A binder at this site must cover the exposed aromatic and aliphatic side chains of a β-sheet, accommodate the charged residues around them, and satisfy backbone groups along a strand edge. The target is an IrrE N-terminal-like domain-containing protein from Mycobacteriales, possibly a single domain of it, and the binder is a 65-residue miniprotein.

Target sequence: MLLWESARQEADRLRSVLDPGSFGLDNLVKMANMLGARVWLQPLEPDVSGFVLKEKDTAPEVFINSLETPQRQRFTLAHEIGHLIERASIADDDDYSFIDYRKSDNYNLHEFYADEFAGALLMPADELLRIVNARGEYAAAEHFGVSVPAVRKRCDRLEKNPE

Starting binder: MSDSDDEDFIKVLRIFARIVIRQFRASGESEDPNIYVISPEIHEEAQKELREYLEENGDDLYKFF

The two are predicted to dock like this:
């Protein structure tokens, strides 16, 4: 299974389990809690969006930068959930920690998976494309509570890798 | 920019995270199972403790905080 397919499939699965009435931070925290993680909201350095502490035999601790906008916090938490799911699929890797920067000059497959997962989780493909086509990207961003760049990135990925 | 800088910053953030969690638990604040919001007071005390820890252990990583 291709990496983008796996990320989208997991996002769709988790969405169906939670049946969210909204994409608020509350529902994302519940999702993280179902995966065994605790979520912390605190000031972090301006270029740090989030941070995950995971040590052997302990629950993952997810830190979200409280100084970011609510829309960014939601996207960051969705991104971190993507990392947690990916790491859970890797056998014998139970001691990890990582930083998610606001601006990344570090591209890797882990970041690609987490971004694909977050986009799929927050912006279901059929609904997103319907709204974008009918009312444009700005309306879609408002509908999903994400940034316009996030909508554009999701649409670009769906164009390159259609479902 | 540097891979070693990223690894050093991760070390600092791991230590900082442990301090924040411990300080939160010691504060007597009720554990809400949903989300843990760190007060400015806990944040400031955690930064101070981190700096002292790094200085005492001869670690030059305090430059990140």
């Amino acid at each position: 299974m291709l990496l983008w397919e796996s990320a989208r499939q997991e996002a769709d699965r988790l969405r169906s389990v939670l049946d969210p009435g909204s994409f608020g931070l509350d529902n994302l925290v519940k999702m993280a809690n179902m995966l065994g993680a605790r979520v912390w909201l605190q000031p972090l350095e301006p270029d740090v969006s989030g941070f995950v502490l995971k040590e052997k035999d302990t629950a993952p601790e997810v830190f979200i930068n409280s100084l970011e906008t609510p829309q960014r916090q939601r996207f960051t938490l969705a991104h971190e959930i993507g990392h947690l799911i990916e790491r859970a699929s890797i056998a014998d890797d139970d001691d990890y920690s990582f930083i998610d920067y606001r601006k990344s000059d570090n591209y890797n497959l882990h970041e690609f998976y987490a971004d694909e997962f977050a986009g799929a989780l927050l912006m279901p493909a059929d609904e997103l494309l319907r709204i974008v086509n009918a009312r444009g990207e700005y309306a879609a961003a408002e509908h999903f509570g994400v940034s316009v760049p996030a909508v554009r990135k999701r649409c670009d990925r769906l164009e390159k890798n259609p479902e | 920019m540097s891979d070693s800088d990223d690894e050093d910053f991760i070390k600092v953030l791991r230590i900082f995270a442990r301090i924040v969690i411990r300080q939160f638990r010691a504060s007597g604040e009720s554990e809400d199972p949903n989300i843990y919001v760190i007060s400015p007071e806990i944040h400031e005390e955690a930064q101070k403790e981190l700096r002292e820890y790094l200085e005492e252990n001869g670690d030059d990583l305090y430059k990140f905080f």

All structures are modelled, and every effect on binding is a computed judgement of the interface rather than a measurement.

The binder's first helix initially lies across target Trp40, Phe51, Leu53, Phe63 and Ile99, while binder loop residues 35 to 38 run beside target Val39 to Leu41. Each candidate is made from, and compared with, the best design so far, called the template. Changes are always to the binder.

## Candidate 1

Changing Asp6 to Lys, Ile10 to Leu and Arg14 to Lys gives a better predicted binder, which becomes the template. Where Ile10 meets only target Ile99, Leu10 also reaches Phe51, Ser97 and Phe98. Lys14 adds contact with target Phe51 but lacks the arginine's salt bridges to Glu55 and Asp95, and position 6 loses its hydrogen bond to target Tyr101. Broader nonpolar contact may outweigh these losses, although no change is isolated.

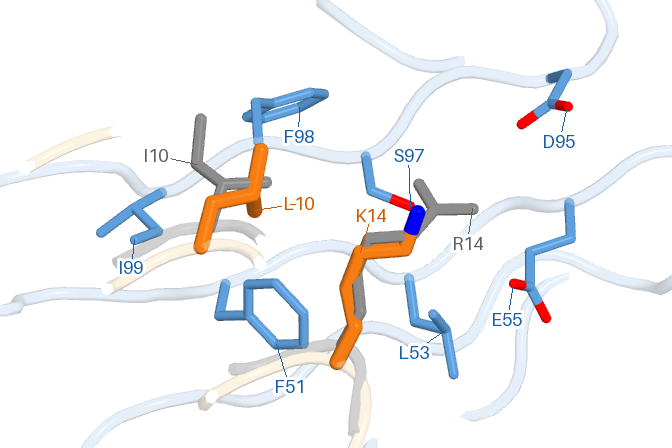
Arg14 to Lys and Ile10 to Leu near target Phe51, Leu53 and Ile99, with old side chains gray, new ones orange and target residues blue. Here and below, any dashes link polar atoms that lie close in one sampled model; the discussion ignores those that don't recur across predictions.

## Candidate 2

Lys14 to Arg, Ile21 to Leu and Val37 to Leu together make a far poorer predicted binder, with no reliable placement on the target. Arg14 is accommodated in the starting design, so suspicion falls more on replacing Ile21, which sits against target Trp40, Glu61 and Phe63, or Val37, beside target Leu41.

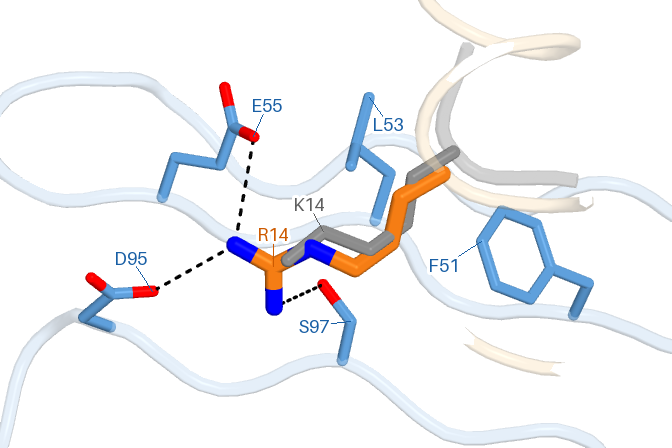
Lys14 to Arg, with target Phe51, Leu53, Glu55, Asp95 and Ser97.

## Candidate 3

With Ile38 to Leu alone, the design is a poorer predicted binder. Both side chains touch target Trp40 and Gln42, but the loop's backbone hydrogen bond from position 38 to target Leu41 disappears. The β-branched isoleucine may better support the extended backbone needed for strand pairing.

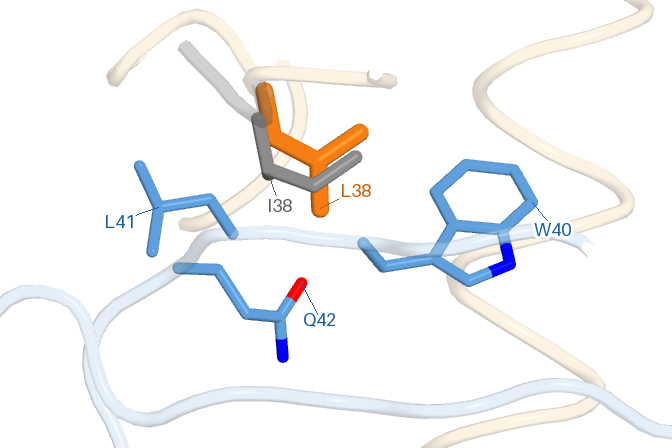
Ile38 to Leu beside target Trp40, Leu41 and Gln42.

## Candidate 4

Combining Lys6 to Met, Lys14 to Ser and Ile21 to Trp yields a far poorer predicted binder whose position is unresolved. Serine may be too short to cover target Phe51 and Leu53, and tryptophan too bulky for the space by Trp40 and Phe63. Neither explanation is tested separately.

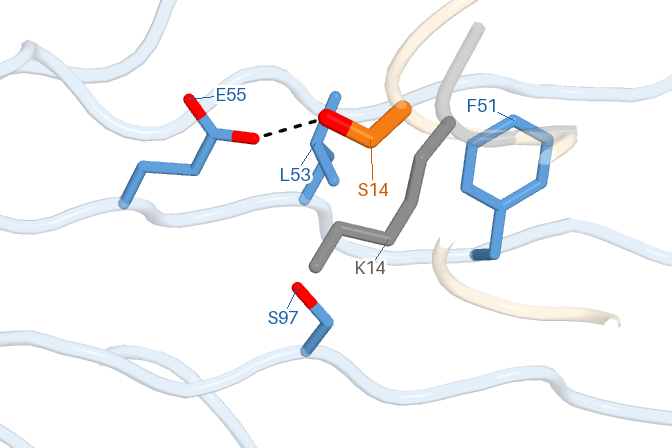
Lys14 to Ser, with target Phe51, Leu53, Glu55 and Ser97.

## Candidate 5

Lys14 to Leu, Ile21 to Ser and Ile35 to Asn produce a far poorer predicted binder, again without a dependable bound model. Polar groups replace both isoleucines, plausibly costing the cover that Ile21 gives target Trp40 and Phe63 and that Ile35 gives target Val29, Val39 and Leu41.

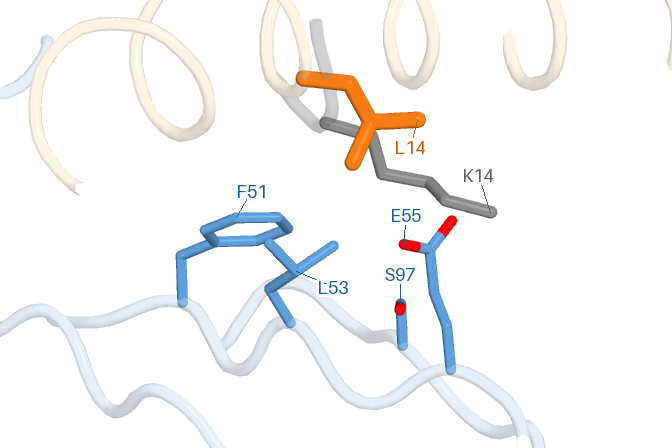
Lys14 to Leu, overlaid on the earlier design's pose, near target Phe51, Leu53 and Glu55.

## Candidate 6

The single change Asn34 to Ser makes a better predicted binder and is carried forward. Either loop residue only grazes target Val29 and Asn33, so the contacts do not explain the gain. In this template's model, binder Lys6 and Lys14 form salt bridges with target Asp105 and Glu55, respectively.

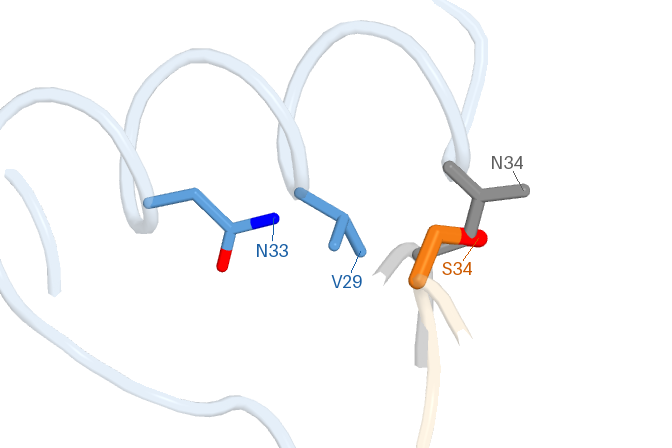
Asn34 to Ser near target Val29 and Asn33.

## Candidate 7

Ser39 to Thr leaves the design about as good a predicted binder as the template, which is retained. Neither residue touches the target consistently, so the added methyl group appears to have nothing to engage.

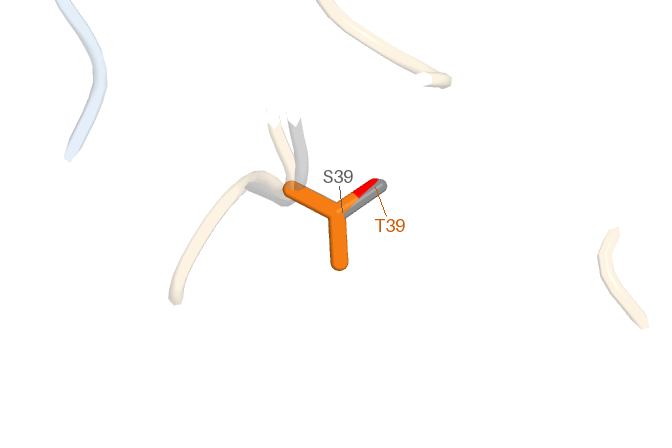
Ser39 to Thr, with no target residue near enough to draw.

## Candidate 8

When Leu10 to Tyr accompanies Ile38 to Met, the result is a far poorer predicted binder. Tyr10 hydrogen-bonds to the backbone of target Ser97 but gives up Phe51 and Phe98. Met38 keeps the backbone bond to target Leu41 yet leaves Trp40. The salt bridges of binder Lys6 and Lys14 also vanish, and the new hydrogen bond apparently cannot offset these combined losses.

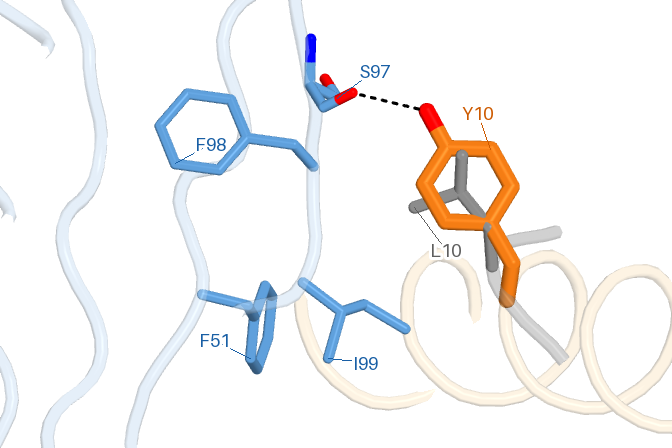
Leu10 to Tyr among target Phe51, Ser97, Phe98 and Ile99.

## Candidate 9

Lys14 to His gives a poorer predicted binder. Histidine hydrogen-bonds to target Ser97 and still touches Leu53, but loses Phe51 and the Glu55 salt bridge. Binder Leu10 also parts from target Phe51, suggesting that this shorter, polar ring leaves the aromatic patch less well covered.

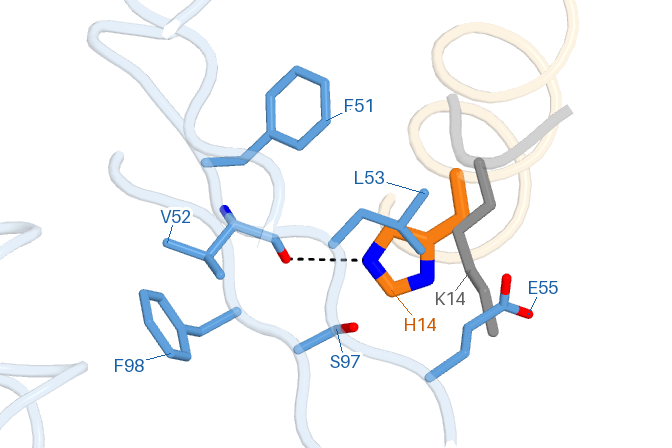
Lys14 to His, with target Phe51, Leu53, Glu55 and Ser97.

## Candidate 10

With Lys14 to Ile and Val37 to Ile, the design is a comparable predicted binder, and the template stands. Ile14 keeps contact with target Phe51, Leu53 and Ser97 without any salt bridge, while Ile37 meets target Leu41 as valine does. Nonpolar contact therefore seems more important than charge at position 14.

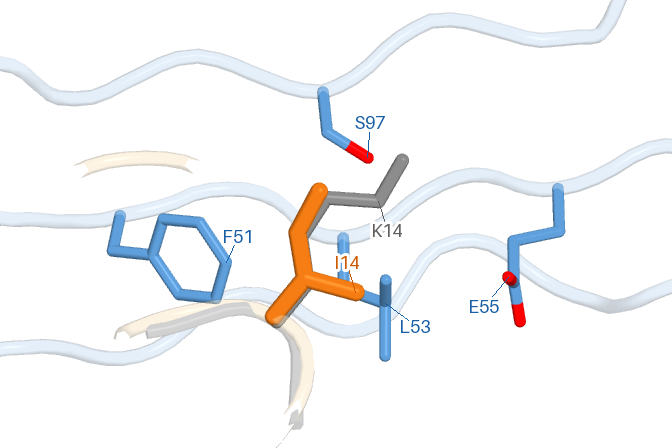
Lys14 to Ile near target Phe51, Leu53, Glu55 and Ser97.

## Candidate 11

Changing only Phe24 to Leu makes a far poorer predicted binder. Leucine still touches target Trp40, but probably cannot match the broad contact of an aromatic ring with the indole. Binder Val20 also loses target Gln42, and a new backbone hydrogen bond from binder Ser34 to target Asn33 does not compensate.

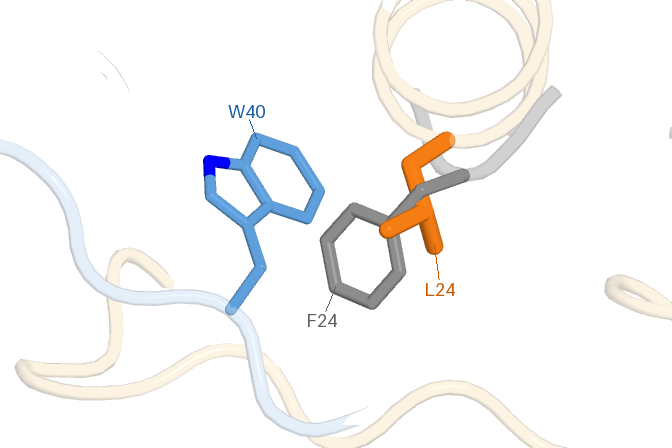
Phe24 to Leu beside target Trp40.

## Candidate 12

Phe16 to Thr, Arg18 to Gln and Ile38 to Met result in a far poorer predicted binder that cannot be placed with confidence. The changes remove a ring that skims target Gln42, the charge that pairs with target Glu55, and the isoleucine against target Trp40. Their separate costs are unknown.

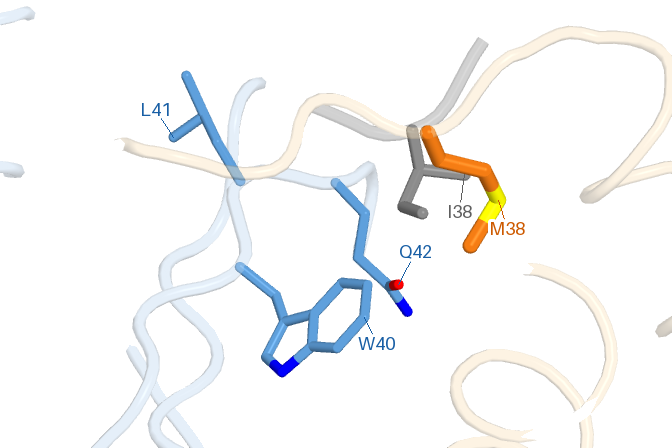
Ile38 to Met, with target Trp40, Leu41 and Gln42.

## Candidate 13

Phe24 to Tyr with Ile35 to Leu gives a better predicted binder, the new template. Tyr24 preserves an aromatic ring against target Trp40. Leu35 touches target Val29, Val39 and Leu41, trading the template's Leu25 contact for Val39. Either change could account for the gain, which comes despite binder Lys14 losing its salt bridge to target Glu55.

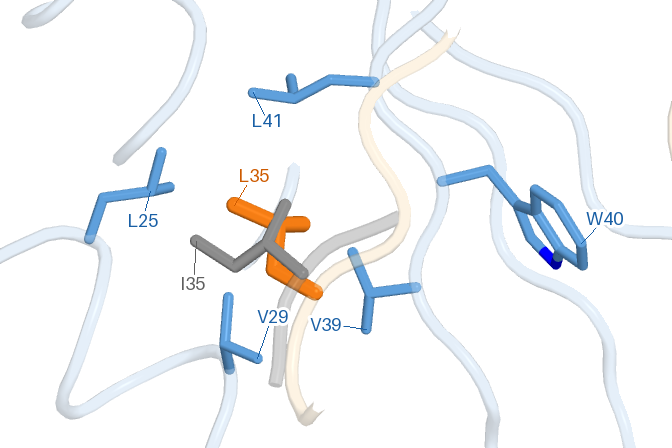
Ile35 to Leu among target Leu25, Val29, Val39 and Leu41.

## Candidate 14

Val20 to Thr and Leu61 to Tyr yield a better predicted binder, and both are kept. Threonine preserves valine's shape and contact with target Gln42 while adding a hydrogen bond, and binder His43 now bonds to the same glutamine. This polar network is a plausible cause. Position 61 has no persistent target contact before or after, but an indirect contribution remains possible.

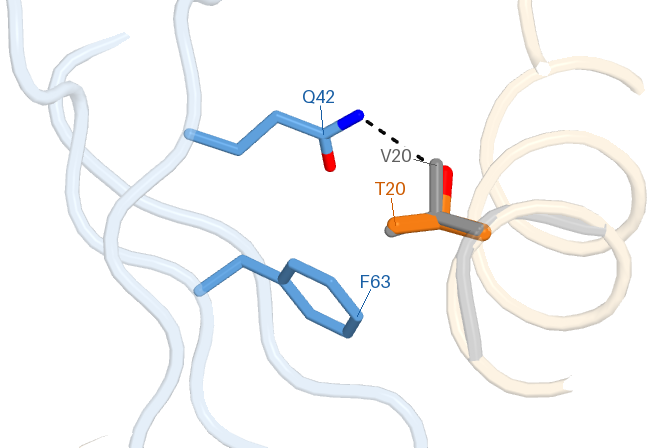
Val20 to Thr near target Gln42 and Phe63.

## Candidate 15

Ala17 to Met together with Leu35 to Phe is a far poorer predicted binder. Met17 extends beyond target Phe51 and Phe63 to Gln42 and Leu44, and Phe35 adds target Leu25. However, binder Thr20 loses its hydrogen bond to target Gln42, and binder Phe9 leaves target Tyr101. The extra bulk may displace the helix despite touching more of the surface.

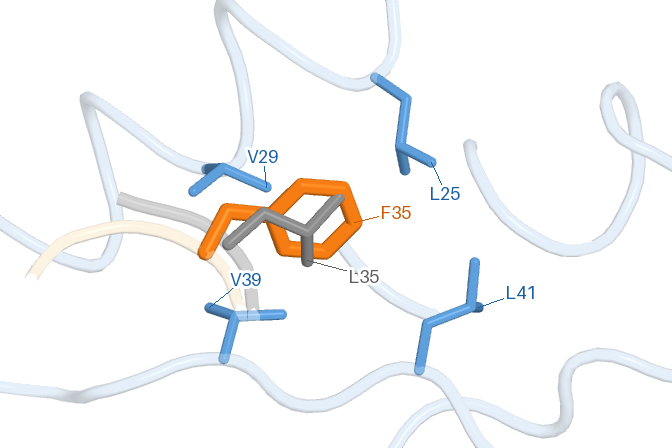
Leu35 to Phe, with target Leu25, Val29, Val39 and Leu41.

## Candidate 16

Leu13 to Trp, Tyr24 to Lys and Ile38 to His make a far poorer predicted binder with no trustworthy bound arrangement. Tryptophan may crowd target Phe51 and Ile99, while target Trp40 has two largely nonpolar partners replaced by polar ones. Any of these could be responsible.

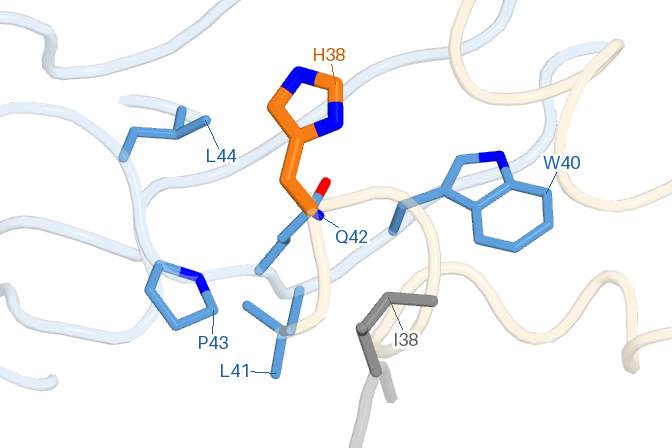
Ile38 to His, overlaid on the earlier design's pose, beside target Trp40, Leu41 and Gln42.

## Final design and site preferences

Candidate 14 is the best design overall, a far better predicted binder than the start, with a confidently modelled interface. It carries Lys6, Leu10, Lys14, Thr20, Tyr24, Ser34, Leu35 and Tyr61.

Final binder: MSDSDKEDFLKVLKIFARITIRQYRASGESEDPSLYVISPEIHEEAQKELREYLEENGDDYYKFF

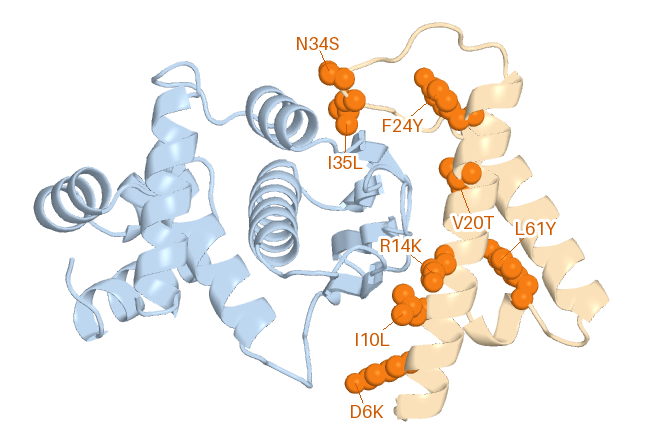
The final complex, with the target pale blue, the binder pale orange and side chains that differ from the start as orange spheres.

The predictions favor a closely fitted, largely nonpolar helix face. Binder Phe9, Leu10, Leu13 and Ala17 together cover target Val48, Phe51, Phe63 and Ile99, with Lys or Ile at position 14 reaching target Phe51 and Leu53. Target Trp40 is best served by an aromatic residue at binder position 24, supported by Ile21 and Ile38. Along the strand edge, binder Tyr36 and Ile38 supply backbone hydrogen bonds, with aliphatic Leu35 alongside and Ser preferred over Asn at 34. Polar partners appear useful where binder Thr20 and His43 meet target Gln42 and binder Arg18 meets target Glu55.

The predictions disfavor His at binder position 14, Leu at 24 and Leu at 38, each tested alone. Larger residues at 10, 13, 17 or 35, any replacement of Ile21, and polar residues at 35 or 38 also warrant caution, although that evidence comes only from combined changes.